# Designing a nanobody against a putative acetyltransferase

This site posed a problem of mixed chemistry. On the target, a putative acetyltransferase from Bacillota, aromatic and aliphatic side chains lay among acidic and basic loop residues. A binder had to cover the nonpolar surface without stranding charged or polar groups away from water. All structures and outcomes here are computed predictions, and none was tested by experiment.

Target sequence: MDKCRLIKPDISYEKDIISFRKEMLDANSSMDGTGPLKRMDSIVEWLEFNHRLENKNTVPANWVTTEQYIYVREIDNKIIGMIQFRHYFNDYIEKYAGHIGYSVRPDERRKGYAKRMLSDCLQICKAYGLKDVLILCIQGNEGSKRTIMANGGIYESTVYCESDDVYLERYWIHL

Starting nanobody: QVQLQESGGGLVQPGGSLRLSCAASGTKSSLYSVGWYRQAPGKERELVASINFEEYIRYAESVEGRFTISRDNVKNTLYLQMNSLKPEDTAMYYCRDNLDQSWGQGTQVTVSS

Predicted structure:
């Protein structure tokens, strides 16, 4: 597998961010770990929103400081996936969201990139000071479950999210 | 705390369209997990459409294909585009912020021939 790195998105990736979104939408894929990218009119607005999420002075009062990353293959500068790291919890995030959300580009799936992207993000979480990381997946999402388990995820419980009408499996990863 | 204000309801003929809006004000909050609910006379309040923080969208079966939920994260506004309206869509429509468990006051939609 080609070398990849997590970076914070910037305007130099604008064209590939647009392509990533189009491919995800065309594949009818969920876009976990991308914030409002799905429906943002411009990439500049998405980047500005990400900046506000990182700063405790600008993050919405009902959210938590959050870092947005893109996972970039170095040989061709292609965005392979996107991942968010939410720094702490409020009641909603602890129950239904967890620390991590992520997505992999449709044509790059089943190549081991999801496992590596999560592993690389867990090092960021550890450097930030976390001892344990909470990750959720929708019940029946075997791809996400395998990725979490491959990174040492230990099942905790399943909760029902009424507003989304889904069952969510909760996993902890000890760092 | 967030305050929610719905608008855009009214009287419309069957087959018509309306666009509902829900503006959030008060504290610095964002509409991350939000939805539209409705309550017809003598019925329980039911979910119409929702968007969560990962942009996952859910519609009630009775409105899928006719209604479209959207939000503007910059303006802190939730929308419901209602097309091909039917008499059974007549109800008071409410927006809800699921994070704060806050409700708006509602806006009446009446579909009458």
């Amino acid at each position: 597998m080609d070398k990849c790195r997590l970076i914070k998105p910037d305007i130099s990736y604008e064209k590939d961010i647009i392509s990533f979104r189009k491919e995800m939408l065309d594949a009818n894929s969920s876009m976990d770990g991308t914030g409002p990218l799905k429906r943002m009119d411009s990439i500049v607005e998405w980047l500005e929103f990400n900046h506000r999420l990182e700063n405790k002075n600008t993050v919405p009062a009902n959210w938590v400081t959050t870092e947005q990353y893109i996972y970039v293959r170095e040989i061709d500068n292609k965005i392979i996936g996107m991942i968010q790291f939410r720094h702490y919890f409020n009641d909603y995030i602890e129950k239904y969201a967890g620390h991590i959300g992520y997505s992999v580009r449709p044509d790059e799936r089943r190549k081991g990139y999801a496992k590596r992207m999560l592993s690389d993000c867990l090092q960021i979480c550890k450097a930030y000071g976390l001892k344990d990381v909470l990750i959720l997946c929708i019940q029946g999402n075997e791809g996400s479950k395998r990725t979490i388990m491959a990174n040492g995820g230990i099942y905790e419980s399943t909760v029902y999210c009424e507003s989304d009408d889904v069952y969510l499996e909760r996993y902890w990863i000890h760092l | 705390q967030v305050q929610l204000q719905e608008s855009g309801g009214g009287l419309v003929q069957p087959g018509g369209s309306l666009r509902l809006s829900c503006a959030a004000s008060g504290t610095k909050s964002s509409l991350y997990s939000v939805g539209w609910y409705r309550q017809a006379p003598g019925k329980e309040r039911e979910l119409v459409a929702s968007i969560n923080f990962e942009e996952y969208i859910r519609y009630a079966e009775s409105v899928e294909g006719r209604f479209t939920i959207s939000r503007d994260n910059v303006k802190n506004t939730l929308y419901l585009q209602m097309n091909s309206l039917k008499p059974e869509d007549t109800a008071m429509y409410y927006c809800r912020d699921n994070l704060d468990q806050s409700w708006g006051q509602g806006t009446q939609v009446t579909v009458s021939s």

Residues are numbered sequentially along each chain, without an antibody numbering scheme. A script chose the mutations, always in the nanobody, and each variant was compared with its parent, the best design up to that point.

Variant 1. CDR1 received phenylalanine in place of Tyr32 and arginine in place of Ser33. The tyrosine had packed against target Phe49, Pro60 and Trp63, and the serine against target Tyr92. The predicted effect on binding was strongly detrimental, and the parent stayed. No reliable pose emerged. Arginine may have been too large for the serine's space, but the mutations were not separated.

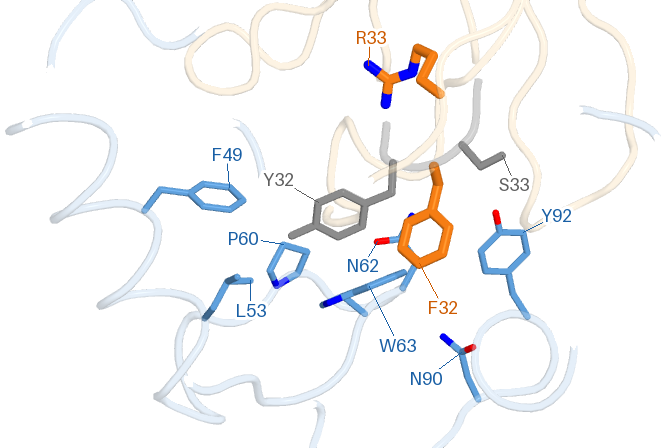
Phe32 and Arg33 laid onto the parent's pose near target Phe49, Trp63 and Tyr92, with old side chains gray, new ones orange and target residues blue. In every panel, a dashed line is a polar contact in that particular model; the text goes by what most predictions agree on, which may be fewer bonds.

Variant 2. Aspartate was put in place of Lys28, which had hydrogen-bonded to the backbone of target Asn57 and, through its own backbone, to that of Ala61. Relative to the parent, this made a roughly equivalent predicted binder, and it was not kept. Asp28 only grazed target Pro60 and Ala61, suggesting that the lysine's bonds had contributed little.

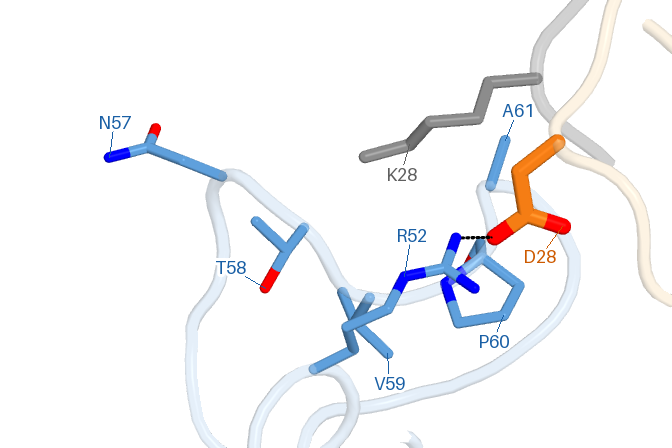
Aspartate in place of Lys28, near target Asn57, Pro60 and Ala61.

Variant 3. This carried aspartate in place of Phe53 in CDR2 and serine in place of Asp97 in CDR3. Phe53 had rested on target Trp63, Tyr92 and Ala97, while Asp97 had scarcely reached target Asn62. The substitutions greatly reduced predicted affinity and were dropped. No pose was trustworthy. Putting a charge into a nonpolar contact was a plausible cause, though the serine could have contributed.

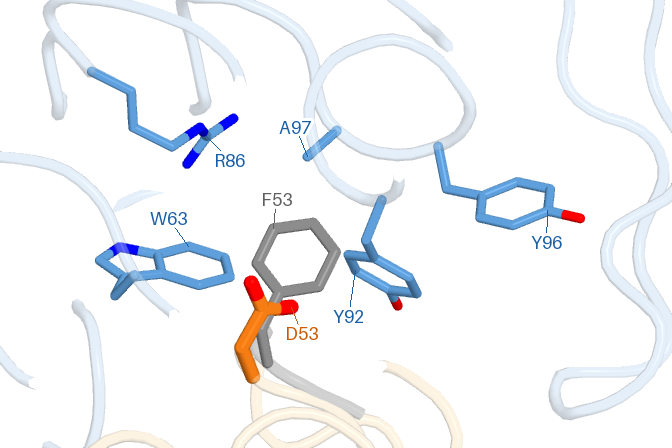
Asp53 laid onto the parent's pose among target Trp63, Tyr92 and Ala97.

Variant 4. Valine went in place of Ser30 and alanine in place of Val34. The serine had touched target Pro60 and bonded through its backbone to Asn62; Val34 had no steady target contact. The thing to know about this pair is that it greatly strengthened the modelled interaction, giving a new parent. Val30 kept the serine's contacts, and Ala34 stayed out of the interface. Binder Glu55 and Asp97 gained hydrogen bonds to target Arg39 and Asn62, respectively, while binder Tyr32 left target Pro60. Valine may suit a proline ring better than serine does, but alanine could have helped by reshaping the loop.

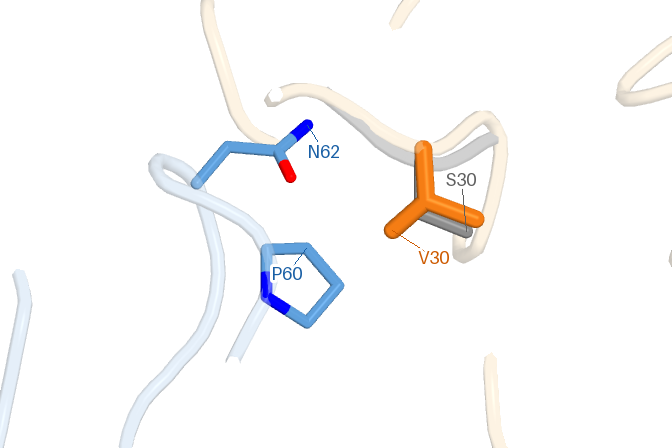
Valine in place of Ser30, beside target Pro60 and Asn62.

Variant 5. The mutations were leucine in place of Ile57, which had leaned on target Arg39, and glutamate in place of Asp97, which had bonded to target Asn62. The variant was predicted to bind far less strongly and was set aside. Leu57 still reached target Arg39, but Glu97 had no steady partner. The pose shifted, and CDR1 lost its backbone bonds to target Ala61 and Asn62, a loss that a new salt bridge from binder Lys28 to target Asp91 apparently did not offset.

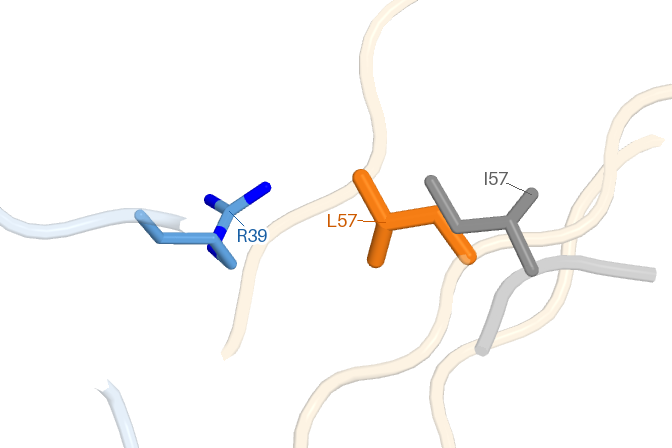
Leucine in place of Ile57, beside target Arg39.

Variant 6. Aspartate was again put in place of Lys28, which in this parent made only the backbone bond to target Ala61. The predicted effect on binding was favorable, and the variant became the parent. Asp28 kept that bond and formed a salt bridge with target Arg52, while binder Tyr56 reached target Ile138. Since the same mutation had been neutral in variant 2, its benefit seemed to depend on how the loop was seated.

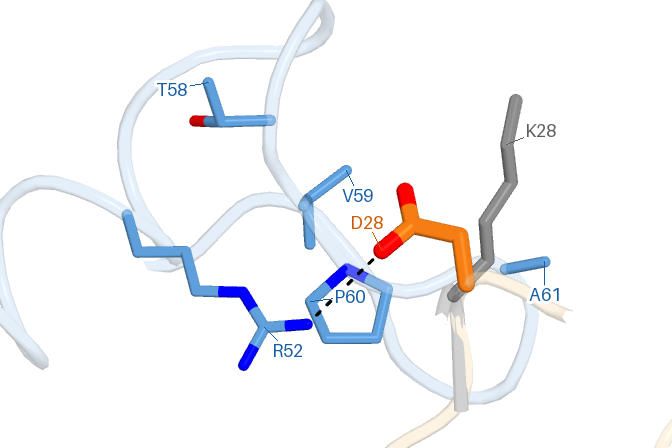
Aspartate in place of Lys28, near target Arg52 and Ala61.

Variant 7. CDR2 received methionine in place of Glu54 and aspartate in place of Glu55. Glu54 had bonded to the backbone of target Gly33 and lain against the like-charged Asp32. Glu55 had packed along target Pro36, Lys38 and Arg39, forming a salt bridge with the last. Together the mutations made a much poorer predicted binder, and the parent stood. No dependable pose was found. Methionine lacks glutamate's carboxylate and aspartate has less reach, so either could have been responsible.

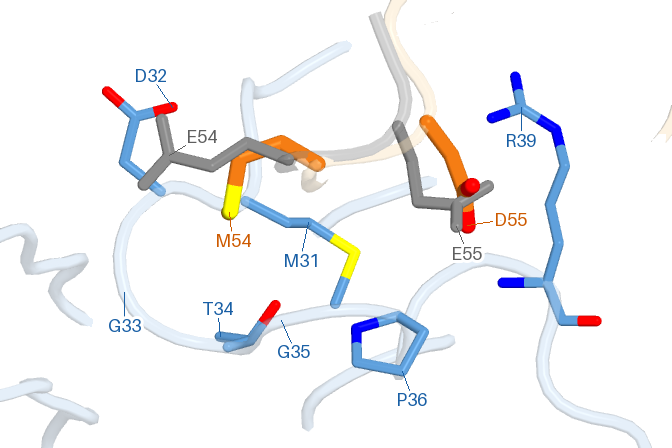
Met54 and Asp55 laid onto the parent's pose near target Asp32, Gly33, Pro36 and Arg39.

Variant 8. This had glycine in place of Tyr56 and phenylalanine in place of Ile57. The tyrosine had covered target Ser30, Asp32 and Ile138 and bonded to Asp32; the isoleucine had touched target Arg39. The substitutions sharply reduced predicted affinity and were discarded. Gly56 made no lasting contact, and Phe57 merely brushed target Lys38. Lost packing, and perhaps a looser loop, seemed to outweigh a salt bridge gained between binder Glu54 and target Arg86.

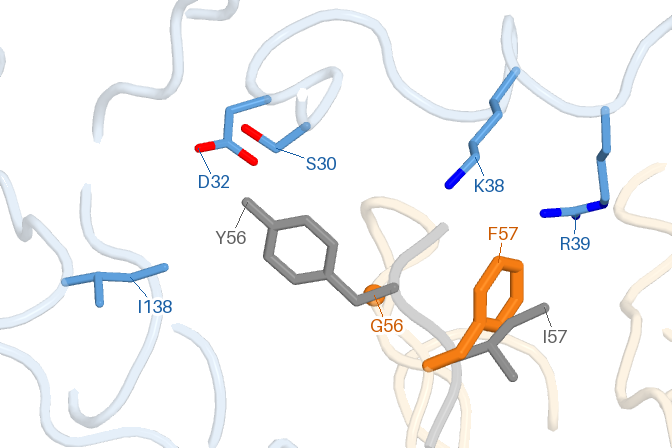
Glycine in place of Tyr56 and phenylalanine in place of Ile57, near target Asp32, Arg39 and Ile138.

Variant 9. Leucine was put in place of Phe53, the ring lying against target Trp63, Tyr92 and Ala97. This mutation greatly weakened the modelled interaction and was not kept. Of those partners, Leu53 retained only Trp63. Being hydrophobic was apparently not enough, and the position seemed to need the breadth of a ring.

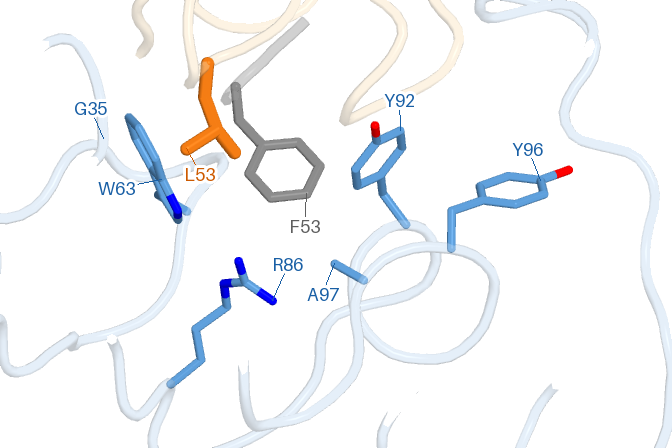
Leucine in place of Phe53, among target Trp63, Tyr92 and Ala97.

Variant 10. Glycine went in place of Ser29, histidine in place of Tyr32 and aspartate in place of Glu55. Ser29 had skimmed target Arg52, Pro60 and Asn62, Tyr32 had packed on target Phe49 and Trp63, and Glu55 had paired with target Arg39. Binding was expected to be far weaker, so the parent remained. The complex could not be modelled with confidence. Added flexibility, a more polar ring and a shorter acid were all possible causes.

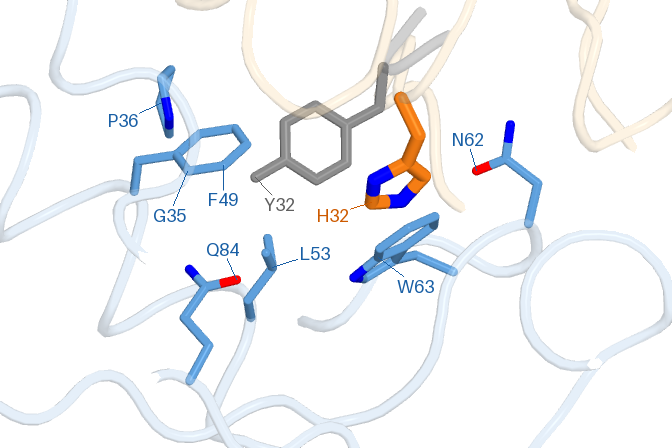
His32 laid onto the parent's pose near target Phe49, Leu53 and Trp63.

Variant 11. This combined phenylalanine in place of Tyr32, asparagine in place of Arg58 and leucine in place of Asn98. Tyr32 had met target Phe49 and Trp63, Arg58 had touched target Asp165 and bonded to the Glu162 backbone, and Asn98 had barely reached target Tyr92 and Ser163. The predicted effect on binding was favorable, and all three were carried forward. Phe32 added target Leu53, Pro60 and Asn62 to the tyrosine's contacts. Asn58 bonded to the backbone of target Ser163, against which binder Leu98, Leu47 and Ser50 now packed, while binder Tyr56 moved to target Asp164. Losing the hydroxyl may have let the ring settle closer, although no mutation could be credited alone.

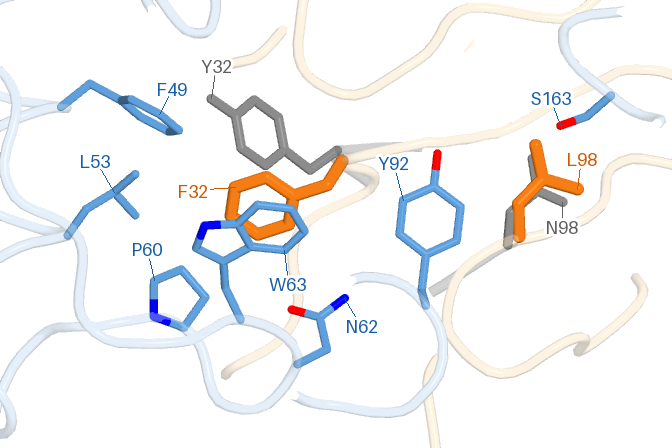
Phenylalanine in place of Tyr32 and leucine in place of Asn98, with target Phe49, Leu53, Trp63 and Ser163.

Variant 12. Leucine was put in place of Glu54, which had sat beside target Asp32, bonded to the Gly33 backbone and formed a salt bridge with Arg86. Relative to the parent, this made a poorer predicted binder, and it was dropped. Leu54 kept only the packing on target Asp32. The glutamate's polar bonds were probably worth more than relief from a neighboring negative charge.

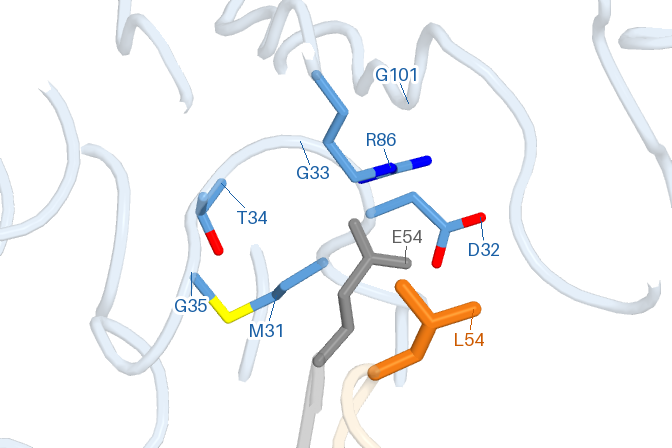
Leucine in place of Glu54, near target Asp32, Gly33 and Arg86.

Variant 13. The mutations were threonine in place of Phe32, asparagine in place of Ser50 and aspartate in place of Asn52. Phe32 had occupied the patch around target Phe49 and Trp63, while Ser50 and Asn52 had bonded to target Ser163 and Asp164, respectively. The substitutions greatly reduced predicted affinity and were not retained. No credible pose resulted. Removing the ring and setting an acid against target Asp164 were both likely liabilities.

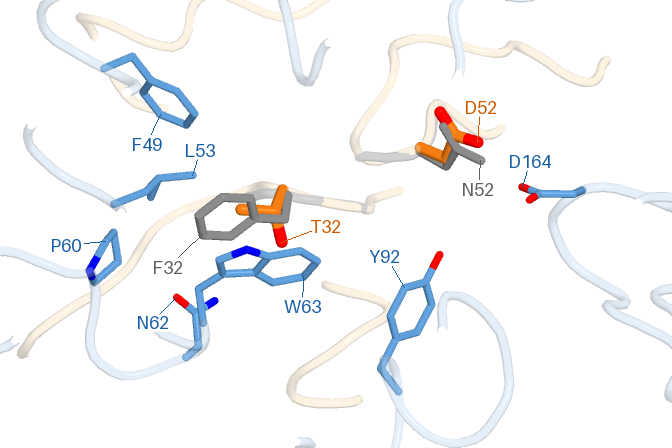
Thr32 and Asp52 laid onto the parent's pose near target Phe49, Trp63 and Asp164.

Variant 14. Leucine was tried in place of Phe53 in the newer parent, where the ring still met target Trp63, Tyr92 and Ala97. It greatly weakened the modelled interaction, and the parent stayed. Leu53 reached target Trp63 and Tyr92 but missed Ala97, and binder Phe32 lost some packing. Agreement with variant 9 strengthened the case for a ring here.

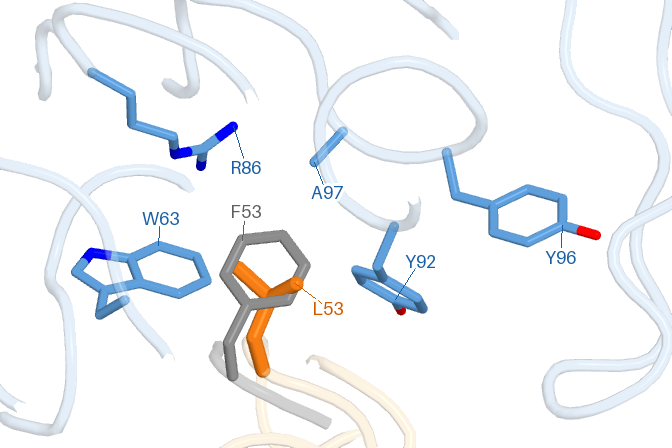
Leucine in place of Phe53, with target Trp63, Arg86, Tyr92 and Ala97.

Variant 15. CDR1 received asparagine in place of Asp28, glycine in place of Ser29 and arginine in place of Phe32. These had contacted, in order, the target's Ala61 backbone, its Asn62 and its patch around Phe49. The variant was predicted to bind far less strongly and was discarded. Its pose was unresolved. Arginine on a largely nonpolar patch was a likely cause, but the other mutations could not be excluded.

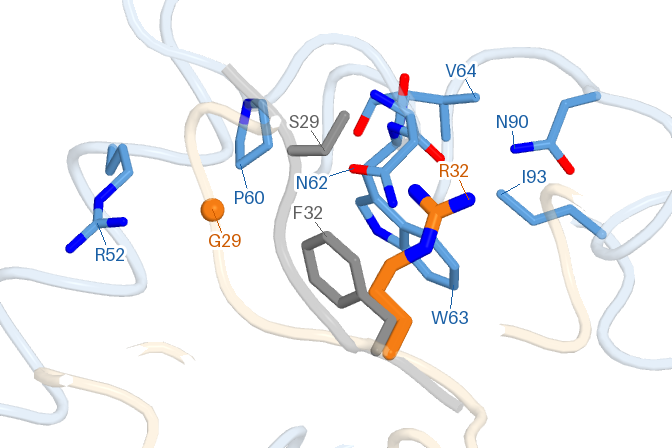
Arg32 and Gly29 laid onto the parent's pose near target Pro60, Asn62 and Trp63.

Variant 16. Isoleucine went in place of Val30, which had contacted target Pro60 and Asn62, and arginine in place of Ser33, which had bonded to target Tyr92. The predicted effect on binding was strongly detrimental, leaving the parent unchanged. Ile30 traded the valine's contacts for target Phe49. Arg33 bonded to target Ser163, but binder Ser50 and Asn52 lost their packing on that loop. Arg33 had also appeared in variant 1, which suggested crowding, though it was never tested alone.

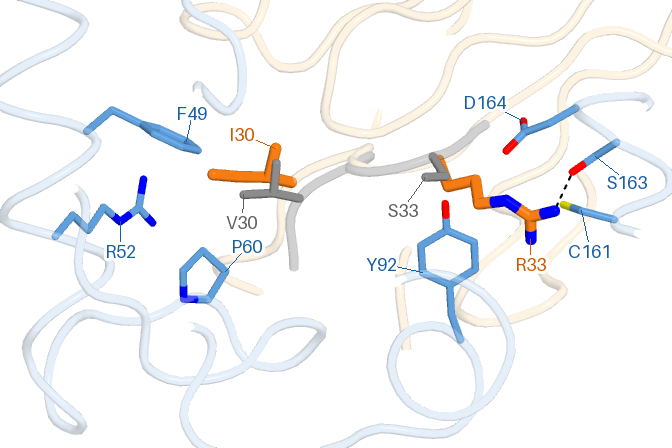
Isoleucine in place of Val30 and arginine in place of Ser33, near target Phe49, Pro60, Tyr92 and Ser163.

Variant 17. Tryptophan was put in place of Leu99, which had packed against target Asn62, Trp63 and Tyr92. This made a much poorer predicted binder than the parent, and it was not kept. Trp99 preserved those contacts and added target Ile93, and binder Asp28 regained its salt bridge with target Arg52. The contacts did not explain the outcome; strain from the larger side chain was one possibility.

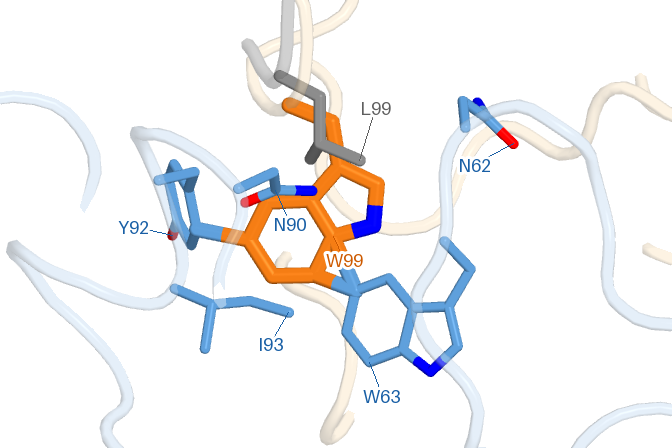
Tryptophan in place of Leu99, among target Asn62, Trp63, Tyr92 and Ile93.

Variant 18. Histidine was put in place of Ser29, which had rested against target Asn62. The substitution was about neutral with respect to predicted affinity, and the parent stayed. His29 kept the contact and added a hydrogen bond to that residue, perhaps gaining little because it only replaced bonds to water.

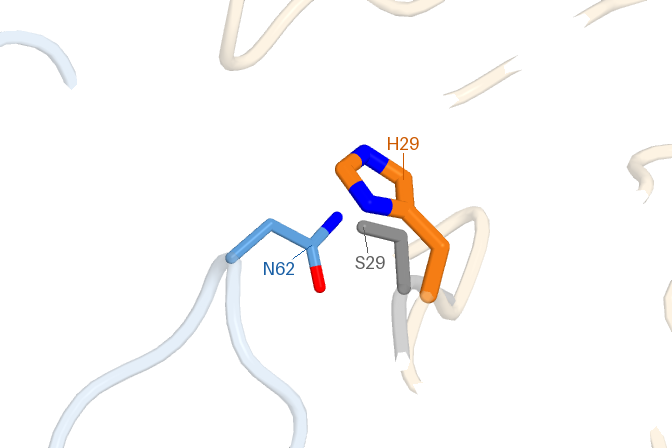
Histidine in place of Ser29, beside target Asn62.

The best design was variant 11, which had a confidently modelled interface and was predicted to bind far better than the starting nanobody. It carried Asp28, Val30, Phe32, Ala34, Asn58 and Leu98.

Final nanobody: QVQLQESGGGLVQPGGSLRLSCAASGTDSVLFSAGWYRQAPGKERELVASINFEEYINYAESVEGRFTISRDNVKNTLYLQMNSLKPEDTAMYYCRDLLDQSWGQGTQVTVSS

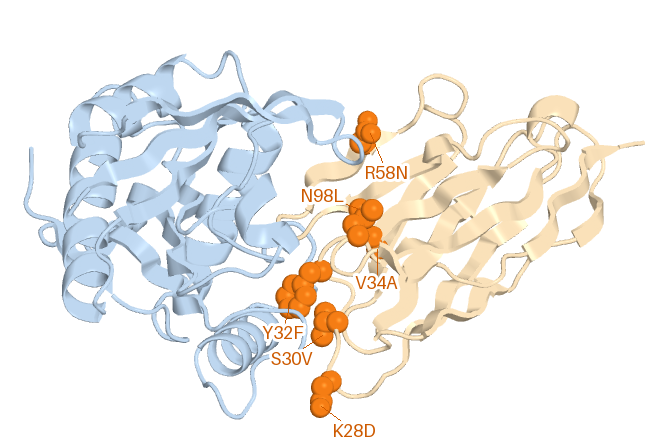
The final complex, with the target pale blue, the binder pale orange and side chains that differ from the start as orange spheres.

The predictions favored a nonpolar core around target Trp63, made by binder Phe32 toward target Phe49, Phe53 toward target Tyr92 and Ala97, and Leu99 alongside. The evidence was clearest for a ring at binder position 53 and for leucine over tryptophan at 99. The favored CDR1 had valine at 30 against target Pro60, a small serine at 33, and backbone bonds to target Ala61 and Asn62. Aspartate at 28 helped in one setting, although its salt bridge was absent from the final model.

Around this core, the predictions favored binder glutamates at 54 and 55, facing target Arg86 and Arg39, and neutral hydrogen-bonding side chains at 50, 52 and 58, facing target Ser163 and Asp164. Designs with charged or small polar residues at binder positions 32 or 53, arginine at 33 or aspartate at 55 fared badly, though always with other mutations present. Those choices are best avoided, as is adding bulk merely to gain contacts.